Two Helices Against a Mixed Surface: Editing a Binder Round by Round

The chemical problem here is a surface of two characters. Greasy side chains on strands and a helix offer something to bury, while charged and polar groups around them lose water when covered and need partners in return. A binder has to serve both. The target is a DUF1697 domain-containing protein from bacteria, and the binder is a 70-residue minibinder. Every structure and every ranking below came from computation, not from a measured affinity, so whether any of these designs really binds is unknown.

Target sequence: MATNTFIAFIRGINVSGCNKIKMTELQQLFIELDFKNVTTYIQSGNVVFRTNLEELDKIEQQIINGIKQTFGYLVQVIVLTKKSLETIYVSNPFLQDPNIDITKLHVTLLSNKPNENDIIPLNTLSKNEDTFIIIDKTIYLYCPNGYGKTPLNNNLFERKLKISATTRNWNTISKLVEISNL
Starting binder sequence: SKEERKELFRIFMKAFKMIQKVMEVAAEKGNDELGFEMLKLQKEILKSTTIEEHRKILEKAEKLYEKYKN

In silico complex, binder last:
């Protein structure tokens, strides 16, 4: 069976002293799950790996169960194919602005495509200079005053869209694309 | 050119934000058909590649805003 490259985004580990997982232990768990070429990137729980498994939901559930059994935490996990990550990377509409400050860009990854009835009222929440654009299962954010001040946070999107979400800054997305091509 | 890319993006964002204003009106008034029409228009602006295309979408959104804002 041919192997493919995937990227796991783990929600809510190593935050404010909670759900502590050392990246070396996380790497070892992925190896024990029979994933290959496992590379972690930064403490937020981004992992690039290879497997011959093809179903994203099964891969996600294996990782969720492994984290629960090894560390005792119940966490959400979003897994993307390398192709999906690359599509996200080249599709950021804010990058059409040649002067955009990329340190103010974030991406919220959604576990499922949101219901259109939930998207329409969500658009009413774009206030101040902070802006977001939803494309498929991805929310592109531009927060010119910084992400820490924005009400457009991960919890808001999860509550309004009724689906799991994980947010990363743009530099993290860029680095994961780089790692996935090694 | 850089100047053309800046103008293209400016009109894109203006159109996108006008569509969001119409979506706000649709939500406030419970107008589901207008809400779905604006979601379709959002998909159109995301596929649009020229200043002329962006302006046509912006004008459509502006007309709908004026029609439904009250």
């Amino acid at each position: 069976m041919a192997t493919n490259t995937f990227i796991a985004f783990i929600r809510g580990i190593n935050v404010s002293g909670c759900n502590k997982i050392k990246m070396t232990e996380l790497q070892q768990l992925f190896i024990e799950l029979d994933f290959k070429n496992v590379t972690t990137y930064i403490q937020s729980g981004n992992v690039v790996f290879r497997t011959n498994l093809e179903e994203l939901d099964k891969i996600e559930q294996q990782i969720i169960n492994g984290i629960k059994q090894t560390f005792g935490y119940l966490v959400q996990v979003i897994v993307l194919t390398k192709k999906s990550l690359e599509t996200i990377y080249v599709s950021n509409p804010f990058l059409q602005d040649p002067n955009i400050d990329i340190t103010k860009l974030h991406v919220t990854l959604l576990s499922n495509k949101p219901n259109e009835n939930d998207i329409i009222p969500l658009n009413t929440l774009s206030k101040n200079e902070d802006t977001f654009i939803i494309i498929d299962k991805t929310i592109y954010l531009y927060c010119p005053n910084g992400y820490g001040k924005t009400p457009l946070n991960n919890n808001l999107f999860e509550r309004k869209l009724k689906i799991s979400a994980t947010t990363r800054n743009w530099n993290t997305i860029s680095k994961l694309v780089e790692i996935s091509n090694l | 050119s850089k100047e053309e890319r800046k103008e293209l993006f400016r009109i894109f964002m203006k159109a996108f934000k006008m569509i969001q204003k119409v979506m706000e009106v649709a939500a406030e008034k419970g107008n589901d058909e207008l809400g779905f029409e604006m979601l379709k228009l959002q998909k159109e602006i995301l596929k649009s590649t020229t200043i002329e295309e962006h302006r046509k979408i912006l004008e459509k959104a502006e007309k709908l805003y004026e029609k439904y804002k009250n």

The starting binder met the target with two helices. On helix 1, Lys2, Arg5 and Lys6 lay against target Pro98. Phe9 and Met13 covered target Phe94, Phe12 and Phe16 reached target Ile133, and Gln20, Met23 and Glu24 met target Asn123, Thr124 and Lys127. On helix 2, Phe36 sat on target Ile120, Leu39 and Lys43 met target Glu116, Gln42 hydrogen-bonded to target Asn123, and Leu46 covered target Ile133 and Ile135. This design was the first incumbent, and each round edited the incumbent of the moment.

1. Round 1 put arginine in place of Lys6 and lysine in place of Leu39. The pair was predicted to weaken binding severely, and the incumbent stayed. Lys6 had rested on target Pro98 and Leu39 on target Glu116. With the edits, the model no longer gave a dependable placement for either residue, so the contacts cannot say why, nor which edit did the harm. A positive charge offered near Glu116 was evidently not enough to rescue the pair.

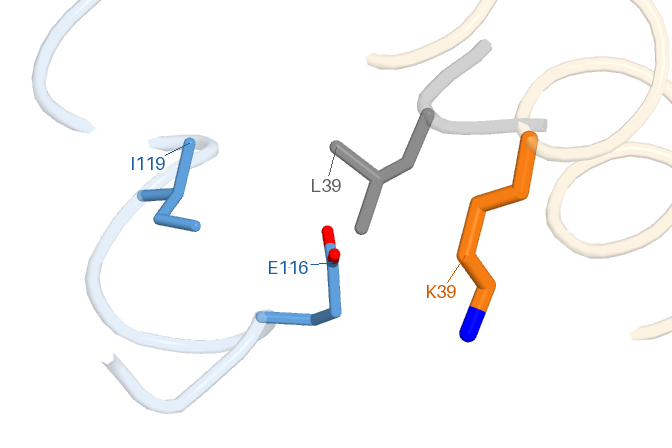
Lysine in place of Leu39, with target residues Glu116 and Ile119. These views use one predicted model apiece and draw its polar contacts as dashes; some don't hold up in repeat predictions, and the text doesn't count them.

2. Round 2 put asparagine in place of Gln20 and histidine in place of Lys43. Computed binding went down, and the incumbent stayed. Asn20 did well on paper: it still touched target Asn123 and hydrogen-bonded to the backbone of Asn123 and Ser126. Met23 also picked up target Ile120. His43, however, held no steady contact, whereas Lys43 had formed a salt bridge with target Glu116. Losing that charge pair is a plausible reason, though the two edits were not separated.

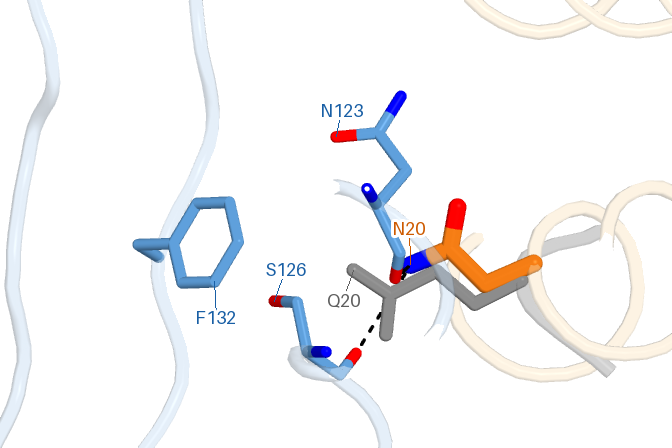
Asparagine in place of Gln20, with target residues Asn123, Ser126 and Phe132.

3. Round 3 put alanine in place of Lys6, near the start of helix 1. This edit ranked higher, and it was carried forward. Lys6 had lain against target Pro98 without a charged partner there, and Ala6 still touched the same proline. Probably a small, nonpolar side chain suits a proline better than a long charged one that must give up water.

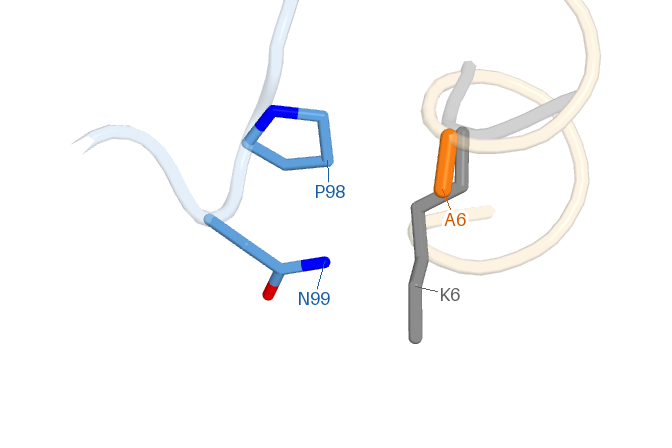
Alanine in place of Lys6, with target residues Pro98 and Asn99.

4. Round 4, working on the incumbent with Ala6, put glutamate in place of Lys2 and valine in place of Gln20. The double edit was expected to reduce affinity and was dropped. Glu2 still touched target Pro98. Val20 touched target Thr124 but gave up the hydrogen bond to Asn123, which a hydrocarbon side chain cannot make. Lys17 gained hydrogen bonds to Thr131 and to the backbone of Ser126 and Asn128, yet these did not make up the difference. The loss of polarity at 20 may be the cause, but the charge reversal at 2 came with it.

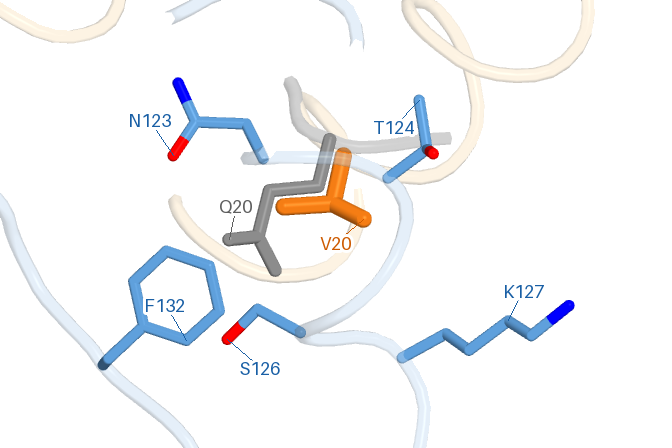
Valine in place of Gln20, with target residues Asn123, Thr124, Ser126, Lys127 and Phe132.

5. Round 5 moved to helix 2, with tryptophan in place of Phe36 and isoleucine in place of Leu39. Predicted binding fell a long way, and the incumbent stayed. Phe36 had covered target Glu116 and Ile120; Trp36 met Glu116 and Asn117 instead. Ile39 kept Glu116 and Ile120 and added Ile119. The likeliest weakness is that the larger aromatic traded a greasy neighbor for a polar one, though the change at 39 cannot be cleared.

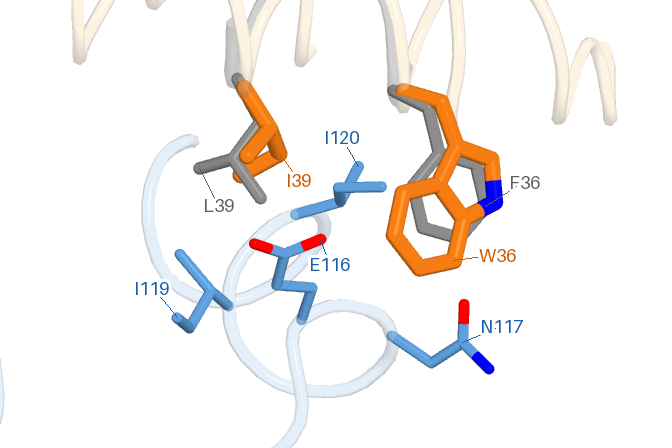
Tryptophan in place of Phe36 and isoleucine in place of Leu39, with target residues Glu116, Asn117, Ile119 and Ile120.

6. Round 6 put tyrosine in place of Phe9 and phenylalanine in place of Leu39. The pair ranked far lower, and neither edit was kept. Tyr9 held on to target Gln96 and Asp97 but lost Phe94. Phe39 touched Glu116, Ile119 and Ile120, one residue more than Leu39 had, while neighboring Phe36 lost its contact with Glu116. The added hydroxyl at 9 may sit poorly beside a greasy ring, but the blame cannot be divided.

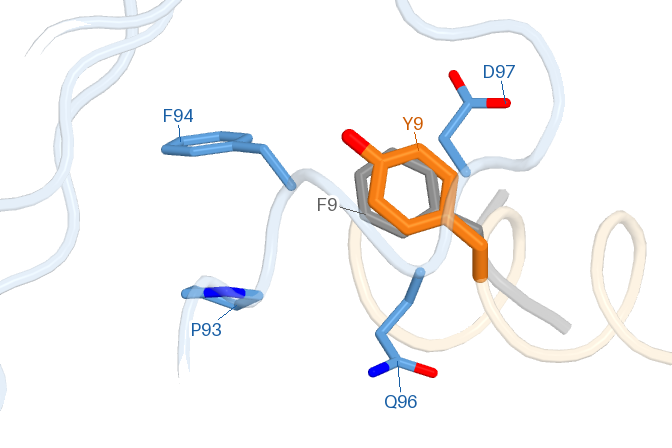
Tyrosine in place of Phe9, with target residues Pro93, Phe94, Gln96 and Asp97.

7. Round 7 put asparagine in place of Arg5 and glutamate in place of Ala6. Binding was predicted to weaken, and the incumbent kept its place. Both new residues still touched target Pro98, and Glu6 even gained a hydrogen bond to Asn99. One new bond did not bring a better ranking. Perhaps the cost of drying a charged group at 6 outweighed it, but the edit at 5 is an equally open suspect.

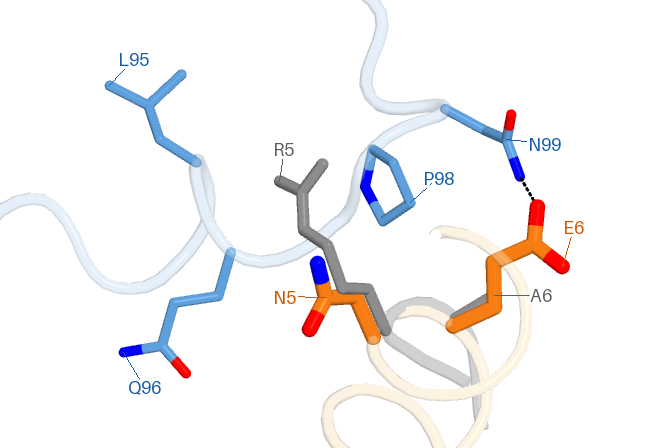
Asparagine in place of Arg5 and glutamate in place of Ala6, with target residues Leu95, Gln96, Pro98 and Asn99.

8. Round 8 put glutamine in place of Glu24 and phenylalanine in place of Leu46. The computed ranking dropped sharply, and both edits were discarded. Glu24 had touched target Thr124, and Leu46 had covered Ile133 and Ile135. Neither replacement was placed with confidence, so the contacts offer no explanation. The bulkier ring at 46 and the lost charge at 24 both remain candidates.

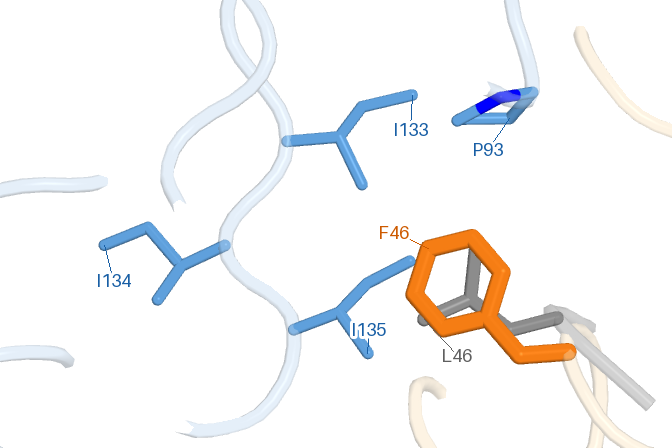
Phenylalanine in place of Leu46, with target residues Pro93, Ile133, Ile134 and Ile135.

9. Round 9 put asparagine in place of Gln20, as in round 2, this time with threonine in place of Met23. The pair was predicted to strengthen binding, and both edits were carried forward. Asn20 again hydrogen-bonded to the backbone of target Asn123 and Ser126. Thr23 touched Ile120 and Thr124, where Met23 had touched Asn123. Lys17 now reached Lys127 and the backbone of Asn128, while Phe36 let go of Glu116. Compact polar side chains seem to suit this polar stretch, but the credit belongs to the pair.

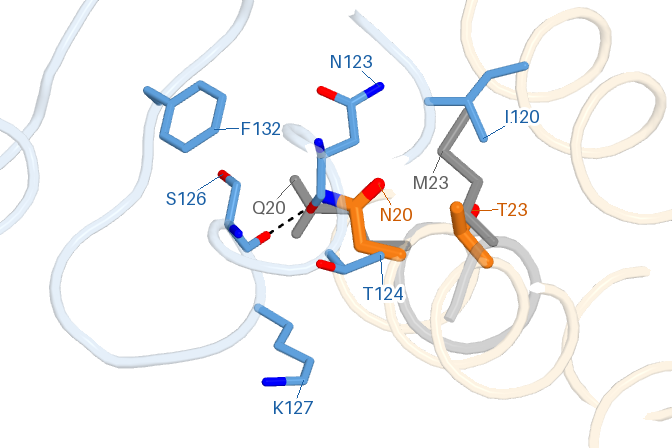
Asparagine in place of Gln20 and threonine in place of Met23, with target residues Ile120, Asn123, Thr124, Ser126, Lys127 and Phe132.

10. Round 10, on the incumbent with Ala6, Asn20 and Thr23, put valine in place of Leu46 and changed nothing else. Computed binding went down, and leucine stayed. Leu46 had covered target Ile133 and Ile135; Val46 reached only Ile135. Phe12 gained a contact with Pro93, without recovering the loss. The shorter side chain probably buries too little greasy surface.

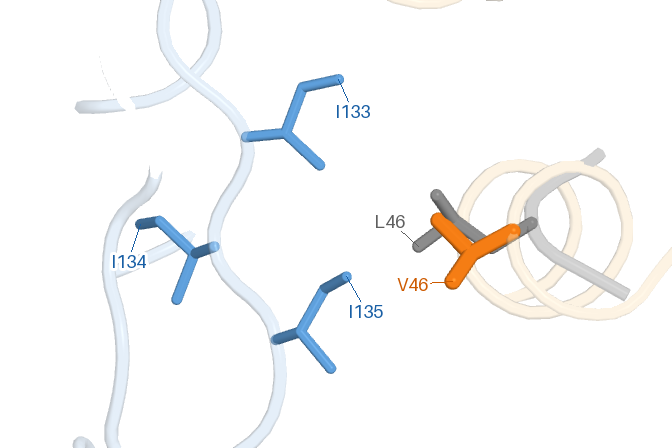
Valine in place of Leu46, with target residues Ile133, Ile134 and Ile135.

11. Round 11 put arginine in place of Phe36, again as a single edit. It was expected to reduce affinity by a wide margin, and the incumbent stayed. Phe36 had rested on target Ile120, and Arg36 made only marginal contact with it. A charged side chain is a poor replacement for an aromatic ring over a greasy residue.

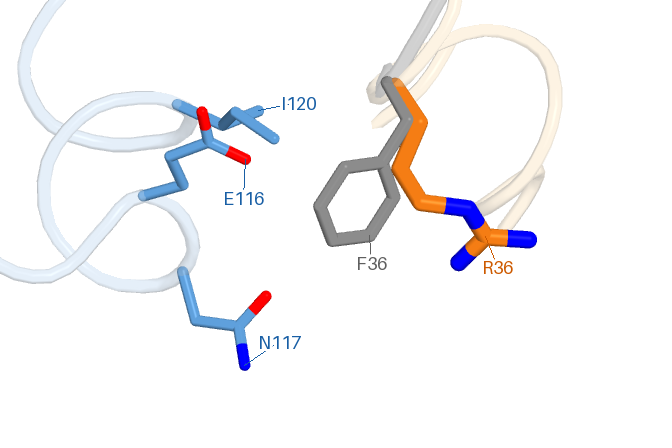
Arginine in place of Phe36, with target residues Glu116, Asn117 and Ile120.

12. Round 12 put valine in place of Ala27 and, once more, valine in place of Leu46. The pair ranked level with the incumbent, which was retained. Val46 again kept Ile135 and lost Ile133, and Phe12 again touched Pro93. The difference from round 10 was Val27, which touched target Pro121 where Ala27 had made no steady contact. That extra greasy contact may have offset the loss at 46, although Val27 was never tried alone.

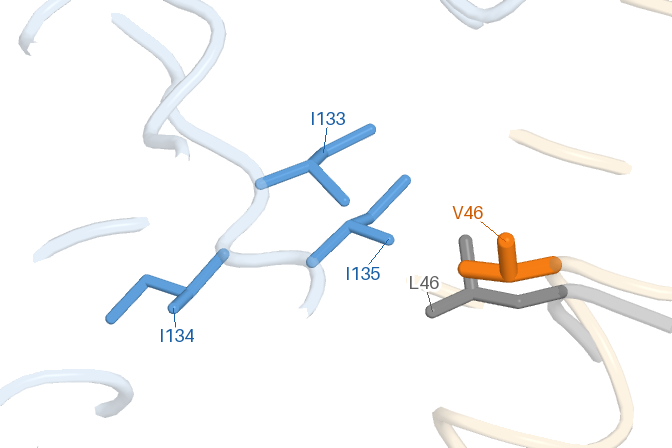
Valine in place of Leu46, with target residues Ile133, Ile134 and Ile135.

13. Round 13 put alanine in place of Leu39, alone. Predicted binding collapsed, and leucine was kept. Ala39 still touched target Ile120 but lost Glu116. The effects spread: Thr23 lost Ile120, and Leu46 lost both Ile133 and Ile135. Removing most of the greasy side chain at 39 seems to have loosened its neighborhood as well.

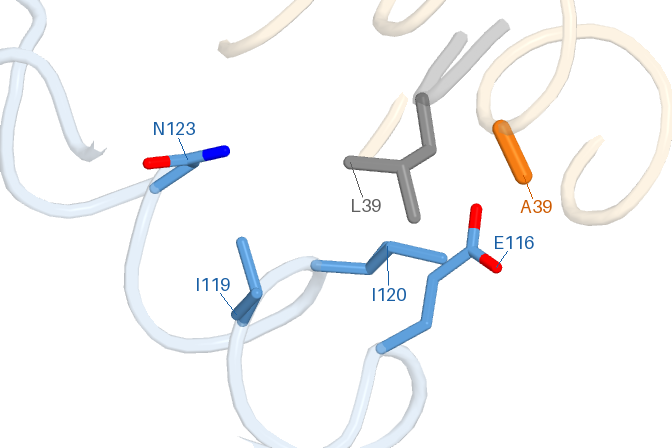
Alanine in place of Leu39, with target residues Glu116, Ile119, Ile120 and Asn123.

14. Round 14 put leucine in place of Phe36 and isoleucine in place of Leu39. This version ranked much lower, and the incumbent stayed. Leu36 held no steady contact, where Phe36 had covered target Ile120. Ile39 kept Ile120 but lost Glu116. Farther away, Arg5 lost Pro98, and Leu46 lost Ile133 and Ile135. Leucine lacks the aromatic ring and fills less space, which may matter, but the two edits share the result.

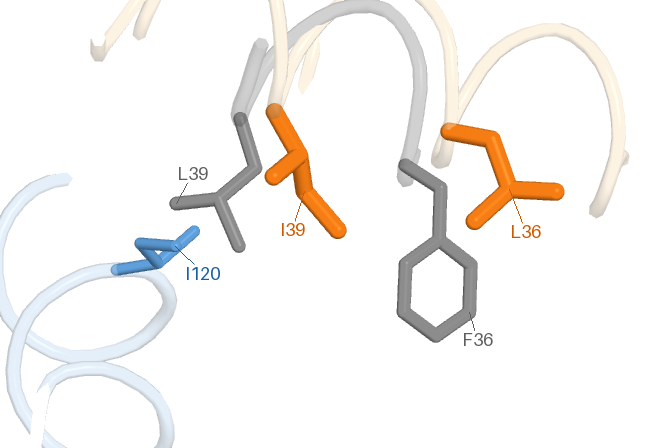
Leucine in place of Phe36 and isoleucine in place of Leu39, with target residue Ile120; the old binder is laid onto the new pose.

15. Round 15 put alanine in place of Leu8, on helix 1. The ranking hardly moved, and the incumbent was retained. Neither Leu8 nor Ala8 made a steady contact with the target, which fits an edit with little effect on the interface.

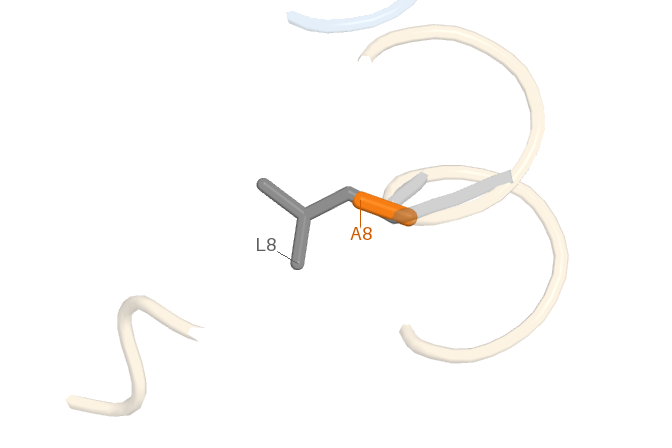
Alanine in place of Leu8; no target residue is close enough to be drawn.

The last incumbent was therefore the best of the series: the starting design with Ala6, Asn20 and Thr23. It ranked far above the start, and its interface was predicted with confidence.

Final binder sequence: SKEERAELFRIFMKAFKMINKVTEVAAEKGNDELGFEMLKLQKEILKSTTIEEHRKILEKAEKLYEKYKN

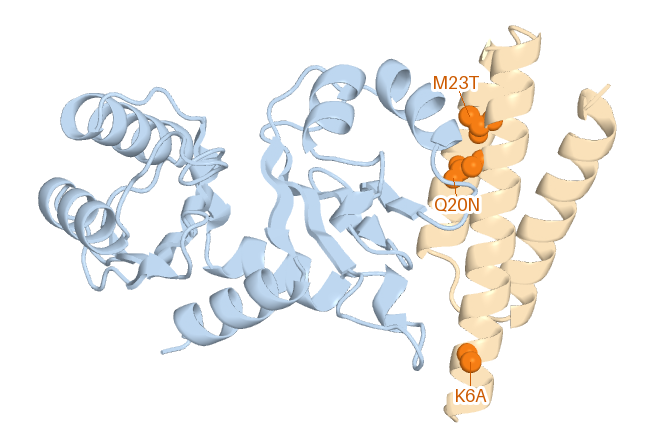
The whole final complex, with the target in pale blue, the binder in pale orange and the side chains that differ from the start as orange spheres.

What does this target want from a binder? The predictions favor a greasy core on helix 2. Position 36 calls for phenylalanine over Ile120: arginine alone failed badly, and tryptophan and leucine did so in company. Position 39 calls for leucine: alanine alone was very costly, and lysine, isoleucine and phenylalanine all appeared in pairs that fell far. Position 46 favors leucine across Ile133 and Ile135, with valine a little short unless something else compensates.

On helix 1, the predictions favor a small, nonpolar residue at 6 beside Pro98, and asparagine at 20 together with threonine at 23 along the polar stretch from Asn123 to Ser126. Phenylalanine at 9 and lysine at 43, opposite Glu116, look worth keeping, though their replacements were tested only alongside other edits. Phe12 and Phe16 also cover the strand but were never edited.

What to avoid is charge in the greasy core, shortened side chains there, and trust in a single new hydrogen bond. Several edits gained one and still ranked lower.